# Side-chain swaps in a minibinder against an Hpt domain

The surface covered by this binder lies mostly on the helices of an Hpt domain from Eubacteriales. It consists of a patch of phenylalanines and methionines, bordered by charged and polar side chains.

Target sequence: MNKERYDRLTAAGIQIEEALERFMDSEAMFERFLGKFLEDETYRQLKEALEKGDIETSIMKSHTLKGVTGNLSMKPLYQLTSRQVELLRAGQLEEARELMADIDRAYEETAGALKE

The starting 75-residue minibinder met this surface with two helices and the loop between them.

Starting sequence: MDEELKELLKFARFVVKNIRLDGEFGPGMMQIIRQEIEKAAEEKGISEKELKEAQKELDEIVAQFEKKAEELRKQ

The two are predicted to dock like this:
Amino acid sequence: MNKERYDRLTAAGIQIEEALERFMDSEAMFERFLGKFLEDETYRQLKEALEKGDIETSIMKSHTLKGVTGNLSMKPLYQLTSRQVELLRAGQLEEARELMADIDRAYEETAGALKE
Amino acid sequence: MDEELKELLKFARFVVKNIRLDGEFGPGMMQIIRQEIEKAAEEKGISEKELKEAQKELDEIVAQFEKKAEELRKQ
Repeated sequence: MNKERYDRLTAAGIQIEEALERFMDSEAMFERFLGKFLEDETYRQLKEALEKGDIETSIMKSHTLKGVTGNLSMKPLYQLTSRQVELLRAGQLEEARELMADIDRAYEETAGALKE
Repeated sequence: MDEELKELLKFARFVVKNIRLDGEFGPGMMQIIRQEIEKAAEEKGISEKELKEAQKELDEIVAQFEKKAEELRKQ
């Protein structure tokens, strides 16, 4: 990982050193799983489930996205999805929907940084 | 065995060695590793025999993970 990419991912809120401890200190393995994140459909499926008011699917997808972003040390997304899971489990669907705007912005920032 | 499959299995063993009681990191990573083994085998045309060997080895590693997680909970 070159310095420019490192700085860009760090600016997007990815704690790279923390993540590398989970990936054998292997940048190659970490990069492999970052690419996997870009292919992952969970974010889109979460948005669809929330629009339909499907609380059960929304919990499942939000919790999956929390797990994925936690594994990759994507701190803004991890914090937001953690809150969204709590809201959904408490039956607070409208609050979870309102939070989705923040999740969308964090996702665009994180995914945008990965694509560059 | 293919080097990519070996590296993914090495990573799975690393996950077992560094398990934490929060539990979220390990099980999710094992599922992703299984998917990546299957994807790599498909993309490279790895024989079904070699794929089954890798999957069996991963199953053993997952069993080790579950045993170690249970032991840690008793402490």

All structures, gains, losses and ties described here were computed, not measured. Each variant was built on and compared with the parent, meaning the best design up to that point.

## p.Phe11Leu

The binder's Phe11, in helix 1, rested against target Phe23, Met24, Met29 and Phe33. Leucine reduced predicted engagement relative to the parent. The variant could not be placed reliably, but a smaller side chain probably covered less of this hydrophobic patch.

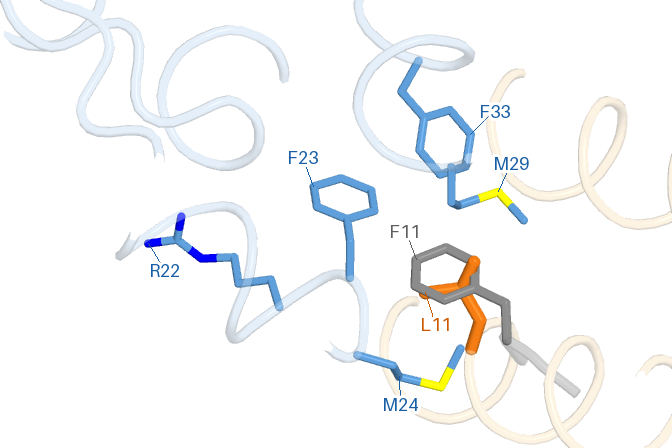
p.Phe11Leu near target Phe23, Met24, Met29 and Phe33, with the old side chain gray, the new one orange and target residues blue. Here and below, any dashes link polar atoms that lie close in one sampled model; the text follows the consensus of the predictions, so the two can differ.

## p.Phe11His and p.Phe14Ser

This variant changed Phe11 together with its helix 1 neighbor Phe14, which lay against target Arg22 and Met24. The pair was expected to weaken binding. Both swaps put polar groups where nonpolar rings had been, a plausible cost that could not be divided between them.

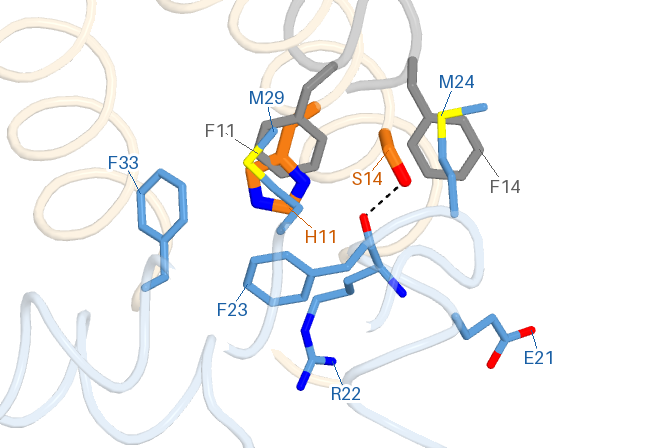
p.Phe11His and p.Phe14Ser beside target Arg22, Phe23, Met24, Met29 and Phe33.

## p.Glu24Asp and p.Glu36Asp

Both binder glutamates formed salt bridges: Glu24, in the loop, with target Lys66, and Glu36, in helix 2, with target Arg32 and Lys36. With aspartates introduced, predicted binding fell sharply. Aspartate keeps the charge but is one carbon shorter, so either acid may have fallen short of its partners.

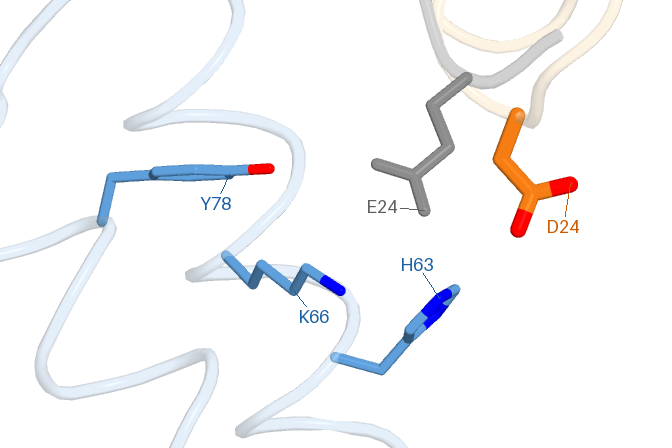
p.Glu24Asp laid onto the parent's pose, near target His63, Lys66 and Tyr78.

## p.Leu8Pro and p.Phe25Tyr

The binder's Leu8, in helix 1, touched target Met29 and Arg32, while its Phe25, in helix 2, touched target Arg22 and Asn71. Of parent and variant, the parent was by far the better predicted binder. Proline disrupts helical hydrogen bonding and was the natural suspect, although the tyrosine was never tested alone.

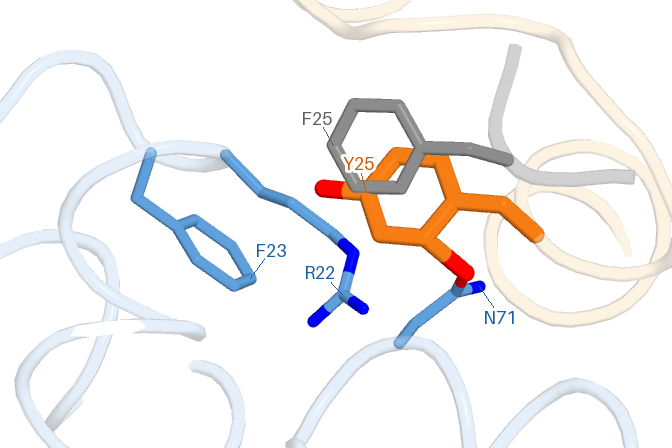
p.Phe25Tyr beside target Arg22, Phe23 and Asn71.

## p.Glu7Asp and p.Met29Trp

Glu7, in binder helix 1, only grazed target Met24 and Met29. The binder's own Met29, in helix 2, sat against target Phe23, Phe33 and Asn71. Together the swaps made the modelled binder less sticky. Tryptophan may have been too bulky for a space that suited flexible methionine, though the aspartate could also have contributed.

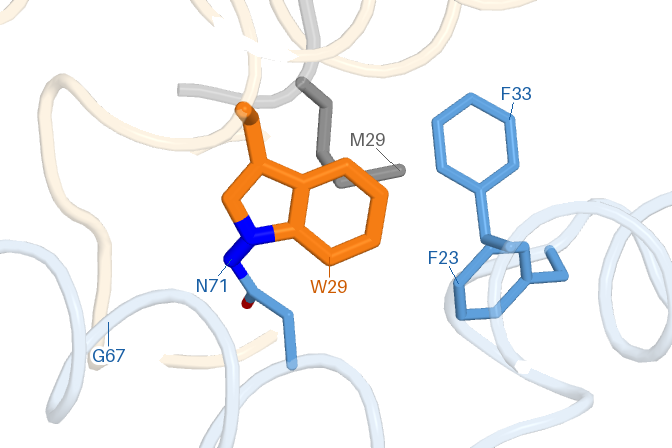
p.Met29Trp among target Phe23, Phe33, Gly67 and Asn71.

## p.Glu4His and p.Glu24Asn

Glu4, in binder helix 1, lay along target Arg32 and formed a salt bridge with it, while binder Glu24 paired with target Lys66. The predicted binding outlook for this variant was strongly negative. Removing two acids that faced basic residues probably cost electrostatic attraction, in unknown shares.

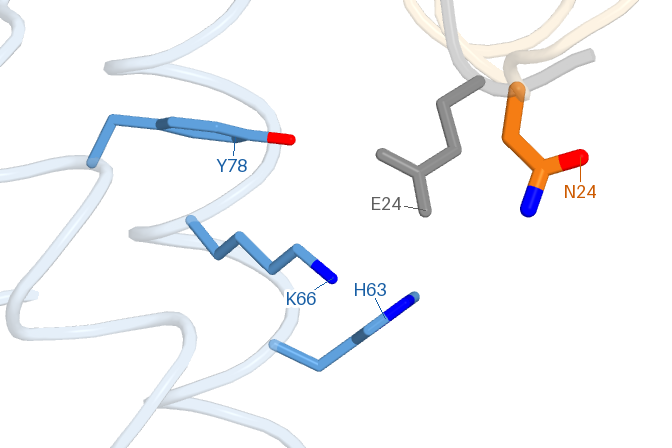
p.Glu24Asn overlaid on the parent's pose, with target His63, Lys66 and Tyr78.

## p.Glu36Pro

Here the binder's Glu36, which bridged target Arg32 and Lys36, was changed alone. Computed engagement dropped far below the parent's. Proline removed the charge and probably also distorted helix 2, so either effect could explain the loss.

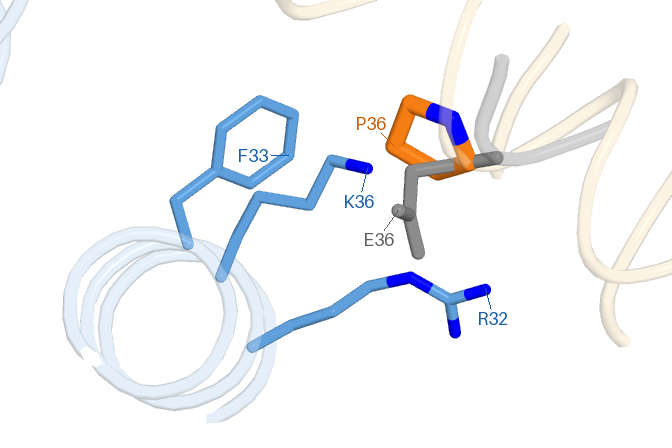
p.Glu36Pro laid onto the parent's pose, beside target Arg32, Phe33 and Lys36.

## p.Glu36Gln

The same salt-bridging glutamate became glutamine, which is similar in size but neutral. This swap was expected to weaken binding greatly. Because glutamine sits comfortably in helices, the result pointed to the negative charge itself as important.

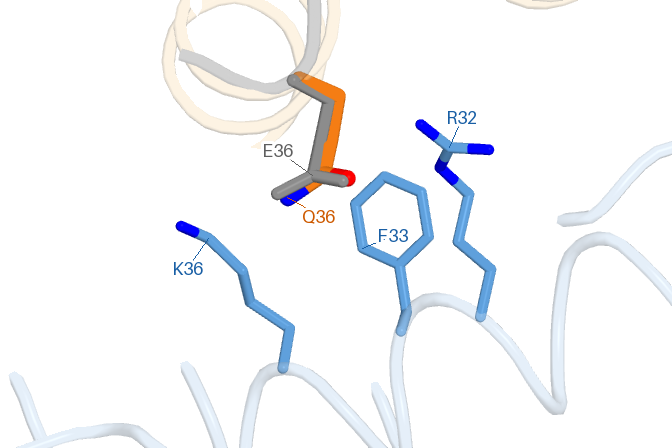
p.Glu36Gln superimposed on the parent's pose, with target Arg32, Phe33 and Lys36.

## p.Leu8Glu

The binder's Leu8 leaned on target Met29 and Arg32. With glutamate in its place, predicted binding became much weaker. An acid might seem a good partner for arginine, but this position apparently depended on nonpolar contact with the methionine and the arginine's carbon chain.

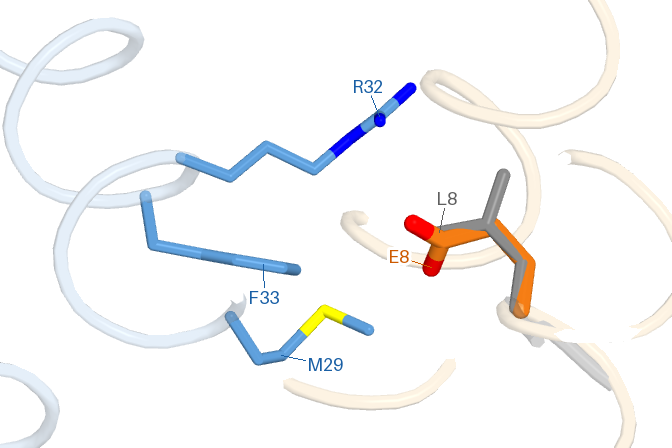
p.Leu8Glu set onto the parent's pose, near target Met29, Arg32 and Phe33.

## p.Phe11Tyr

This swap added a hydroxyl to binder Phe11, the ring lying among the target's phenylalanines and methionines. Of the two designs, the parent was predicted to bind better. No dependable complex emerged, but burying a hydroxyl without a hydrogen-bond partner would be costly.

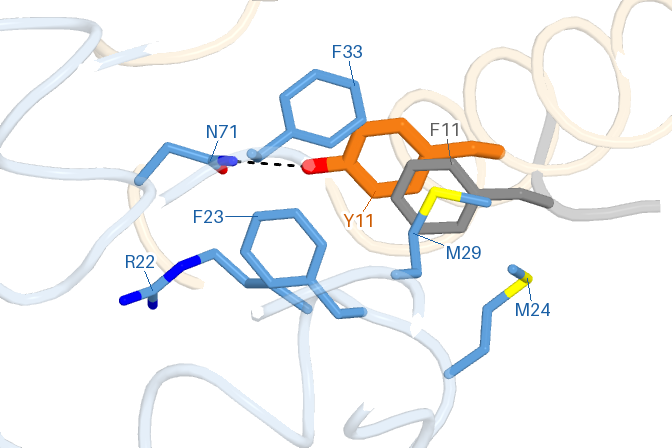
p.Phe11Tyr with target Phe23, Met24, Met29, Phe33 and Asn71.

## p.Phe14Leu

The binder's Phe14 covered target Arg22 and Met24. Leucine left the design less sticky in the prediction. Hydrophobicity alone seemed insufficient, perhaps because a flat ring lies against arginine and methionine better than a short, branched chain does.

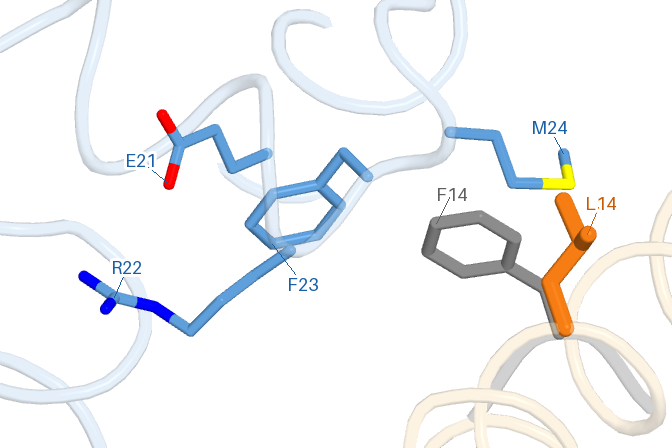
p.Phe14Leu laid onto the parent's pose, beside target Glu21, Arg22, Phe23 and Met24.

## p.Glu7Arg

This swap reversed the charge of binder Glu7, which only brushed target Met24 and Met29. The computed binding outlook was negative. Such slight contacts did not explain the loss, though added positive charge may be unwelcome near this largely basic rim.

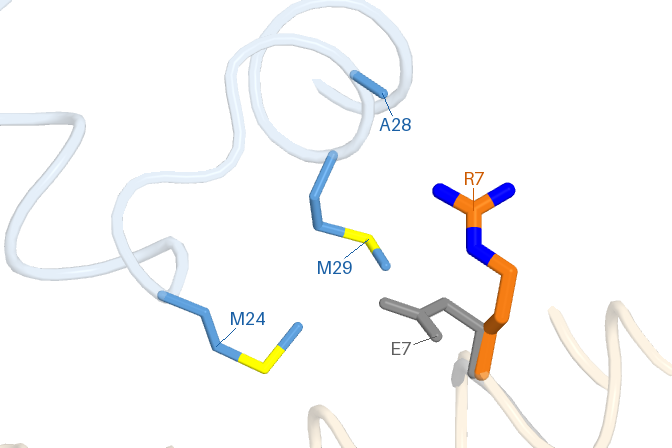
p.Glu7Arg overlaid on the parent's pose, near target Met24, Ala28 and Met29.

## p.Leu8Lys

Lysine replaced binder Leu8, the residue nestled against target Met29 and Arg32. Predicted engagement was greatly reduced. Repulsion from the arginine was possible, but since both charges fared badly here, loss of nonpolar packing was the simpler explanation.

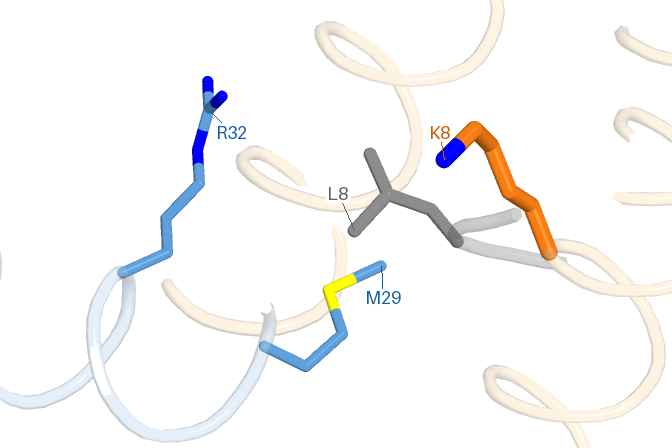
p.Leu8Lys beside target Met29 and Arg32.

## p.Ile32Asn

Ile32, in binder helix 2, contacted target Phe33 and Lys36. Asparagine was expected to improve binding greatly, and this variant became the parent.

Asn32 kept both contacts, while binder Gln35 gained packing against target Lys36 and binder Glu36 against target Phe33. Replacing the bulky, beta-branched isoleucine may have let the helix settle more snugly, and an amide may better suit the neighborhood of a lysine.

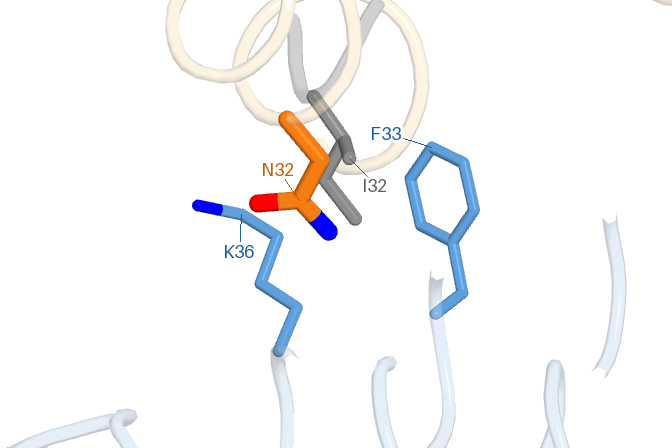
p.Ile32Asn against target Phe33 and Lys36.

## p.Glu4Asp

The binder's Glu4 met target Arg32 through both packing and a salt bridge. With aspartate introduced, predicted binding stayed about the same, and the swap was not kept. Asp4 held the bridge but lost the packing, and binder Phe25 lost contact with target Asn71. Charge seemed to matter more than length at position 4.

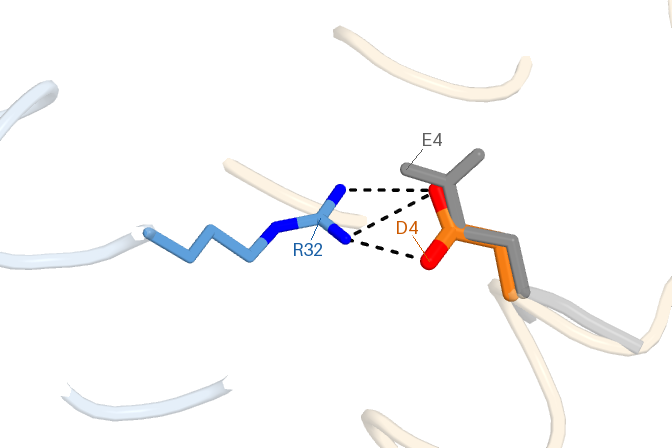
p.Glu4Asp beside target Arg32.

## p.Phe25Asn and p.Gly28Thr

In binder helix 2, Phe25 rested on target Arg22 and Asn71, whereas Gly28 had no consistent contact. Of parent and variant, the variant was predicted to bind far better, and both swaps were carried forward.

Asn25 lay against target Gly67 and made a backbone hydrogen bond with target Asn71, while Thr28 met target Gly67 and Val68. Elsewhere, binder Leu8 reached target Phe33, and binder Arg20 no longer sat near the like-charged target Arg22. In exchange, binder Met29 lost contact with target Phe33, and binder Glu36 lost its bridge to target Lys36. Glycine leaves a helix surface open, so compact side chains may have fitted well there, but neither swap could be credited alone.

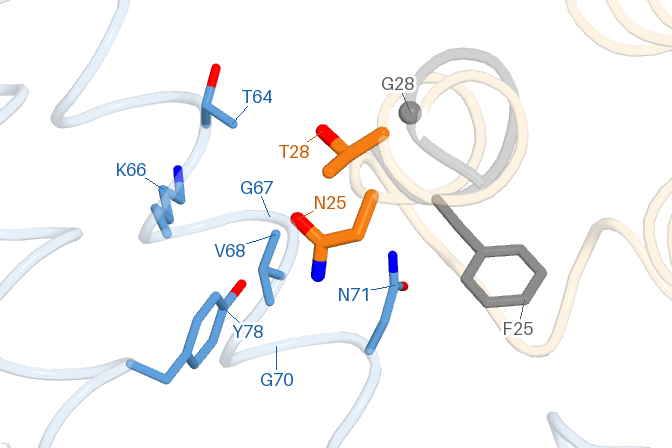
p.Phe25Asn and p.Gly28Thr facing target Gly67, Val68, Asn71 and Tyr78.

## p.Asp22Tyr

Asp22, in the binder's loop, made only glancing contact with target Arg22 and Asn71. Tyrosine made the modelled binder stickier and joined the parent. Tyr22 lay against target Arg22 and hydrogen-bonded to its backbone, and binder Met29 regained contact with target Phe33. Tyrosine probably helped by offering both a broad ring and a far-reaching hydroxyl.

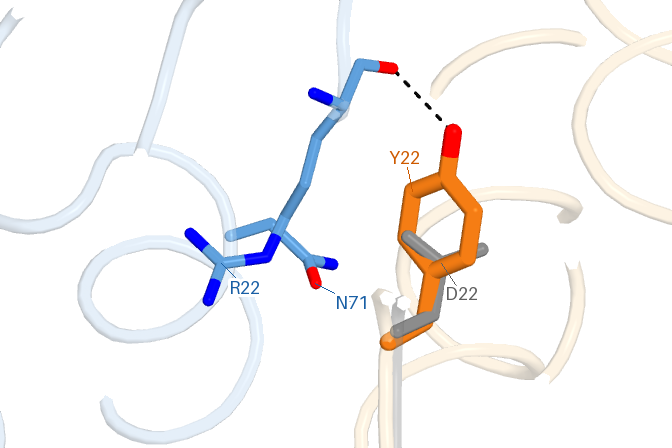
p.Asp22Tyr near target Arg22 and Asn71.

## p.Leu21Arg

The binder's loop residue Leu21 touched target Glu21 and Arg22, making a backbone hydrogen bond with the latter. The predicted binding outlook for arginine was neutral, so the parent stayed. Arg21 kept that bond and traded the packing for a hydrogen bond to the backbone of target Glu21, apparently an even exchange.

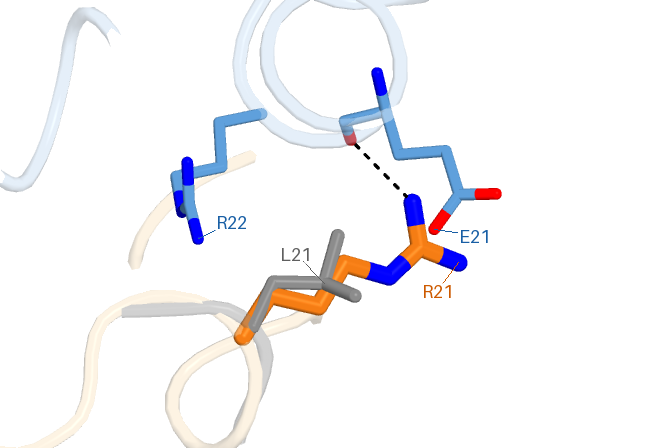
p.Leu21Arg beside target Glu21 and Arg22.

## The final design and the target's preferences

The best design carried p.Asp22Tyr, p.Phe25Asn, p.Gly28Thr and p.Ile32Asn. It was predicted to bind far better than the start, with a confidently modelled interface.

Final sequence: MDEELKELLKFARFVVKNIRLYGENGPTMMQNIRQEIEKAAEEKGISEKELKEAQKELDEIVAQFEKKAEELRKQ

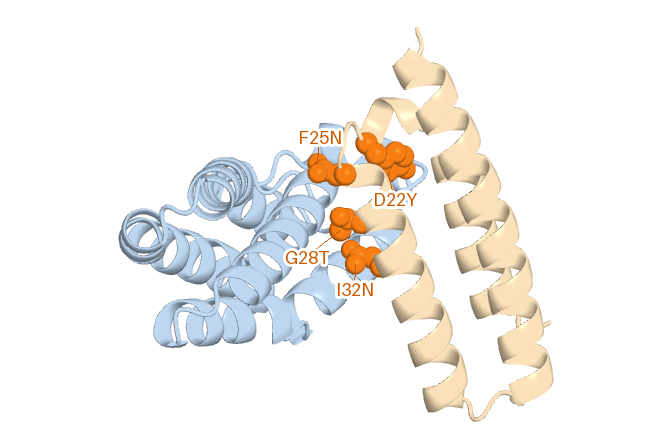
The whole final complex, with the target pale blue, the binder pale orange and side chains that differ from the start as orange spheres.

The predictions favored a nonpolar center, with binder Leu8, Phe11, Phe14 and Met29 covering the target's phenylalanines and methionines. Around it, they favored complementary charges: binder Glu36 and an acid at position 4 facing target Arg32, and binder Glu24 facing target Lys66. Support for binder Glu24 and Met29 was less direct, since neither was changed alone.

Along helix 2, the models preferred compact polar residues, namely Asn32 against target Phe33 and Lys36, and the Asn25 and Thr28 pair over target Gly67. In the loop, they preferred Tyr22 against target Arg22.

The predictions argued against charge at binder position 8, leucine or polar rings at 11, leucine at 14, arginine at 7, loss of the acid at 36, and probably proline in either contacting helix. None of the weaker variants gave a trustworthy bound structure, so the reasons for avoiding those swaps remain chemical inferences.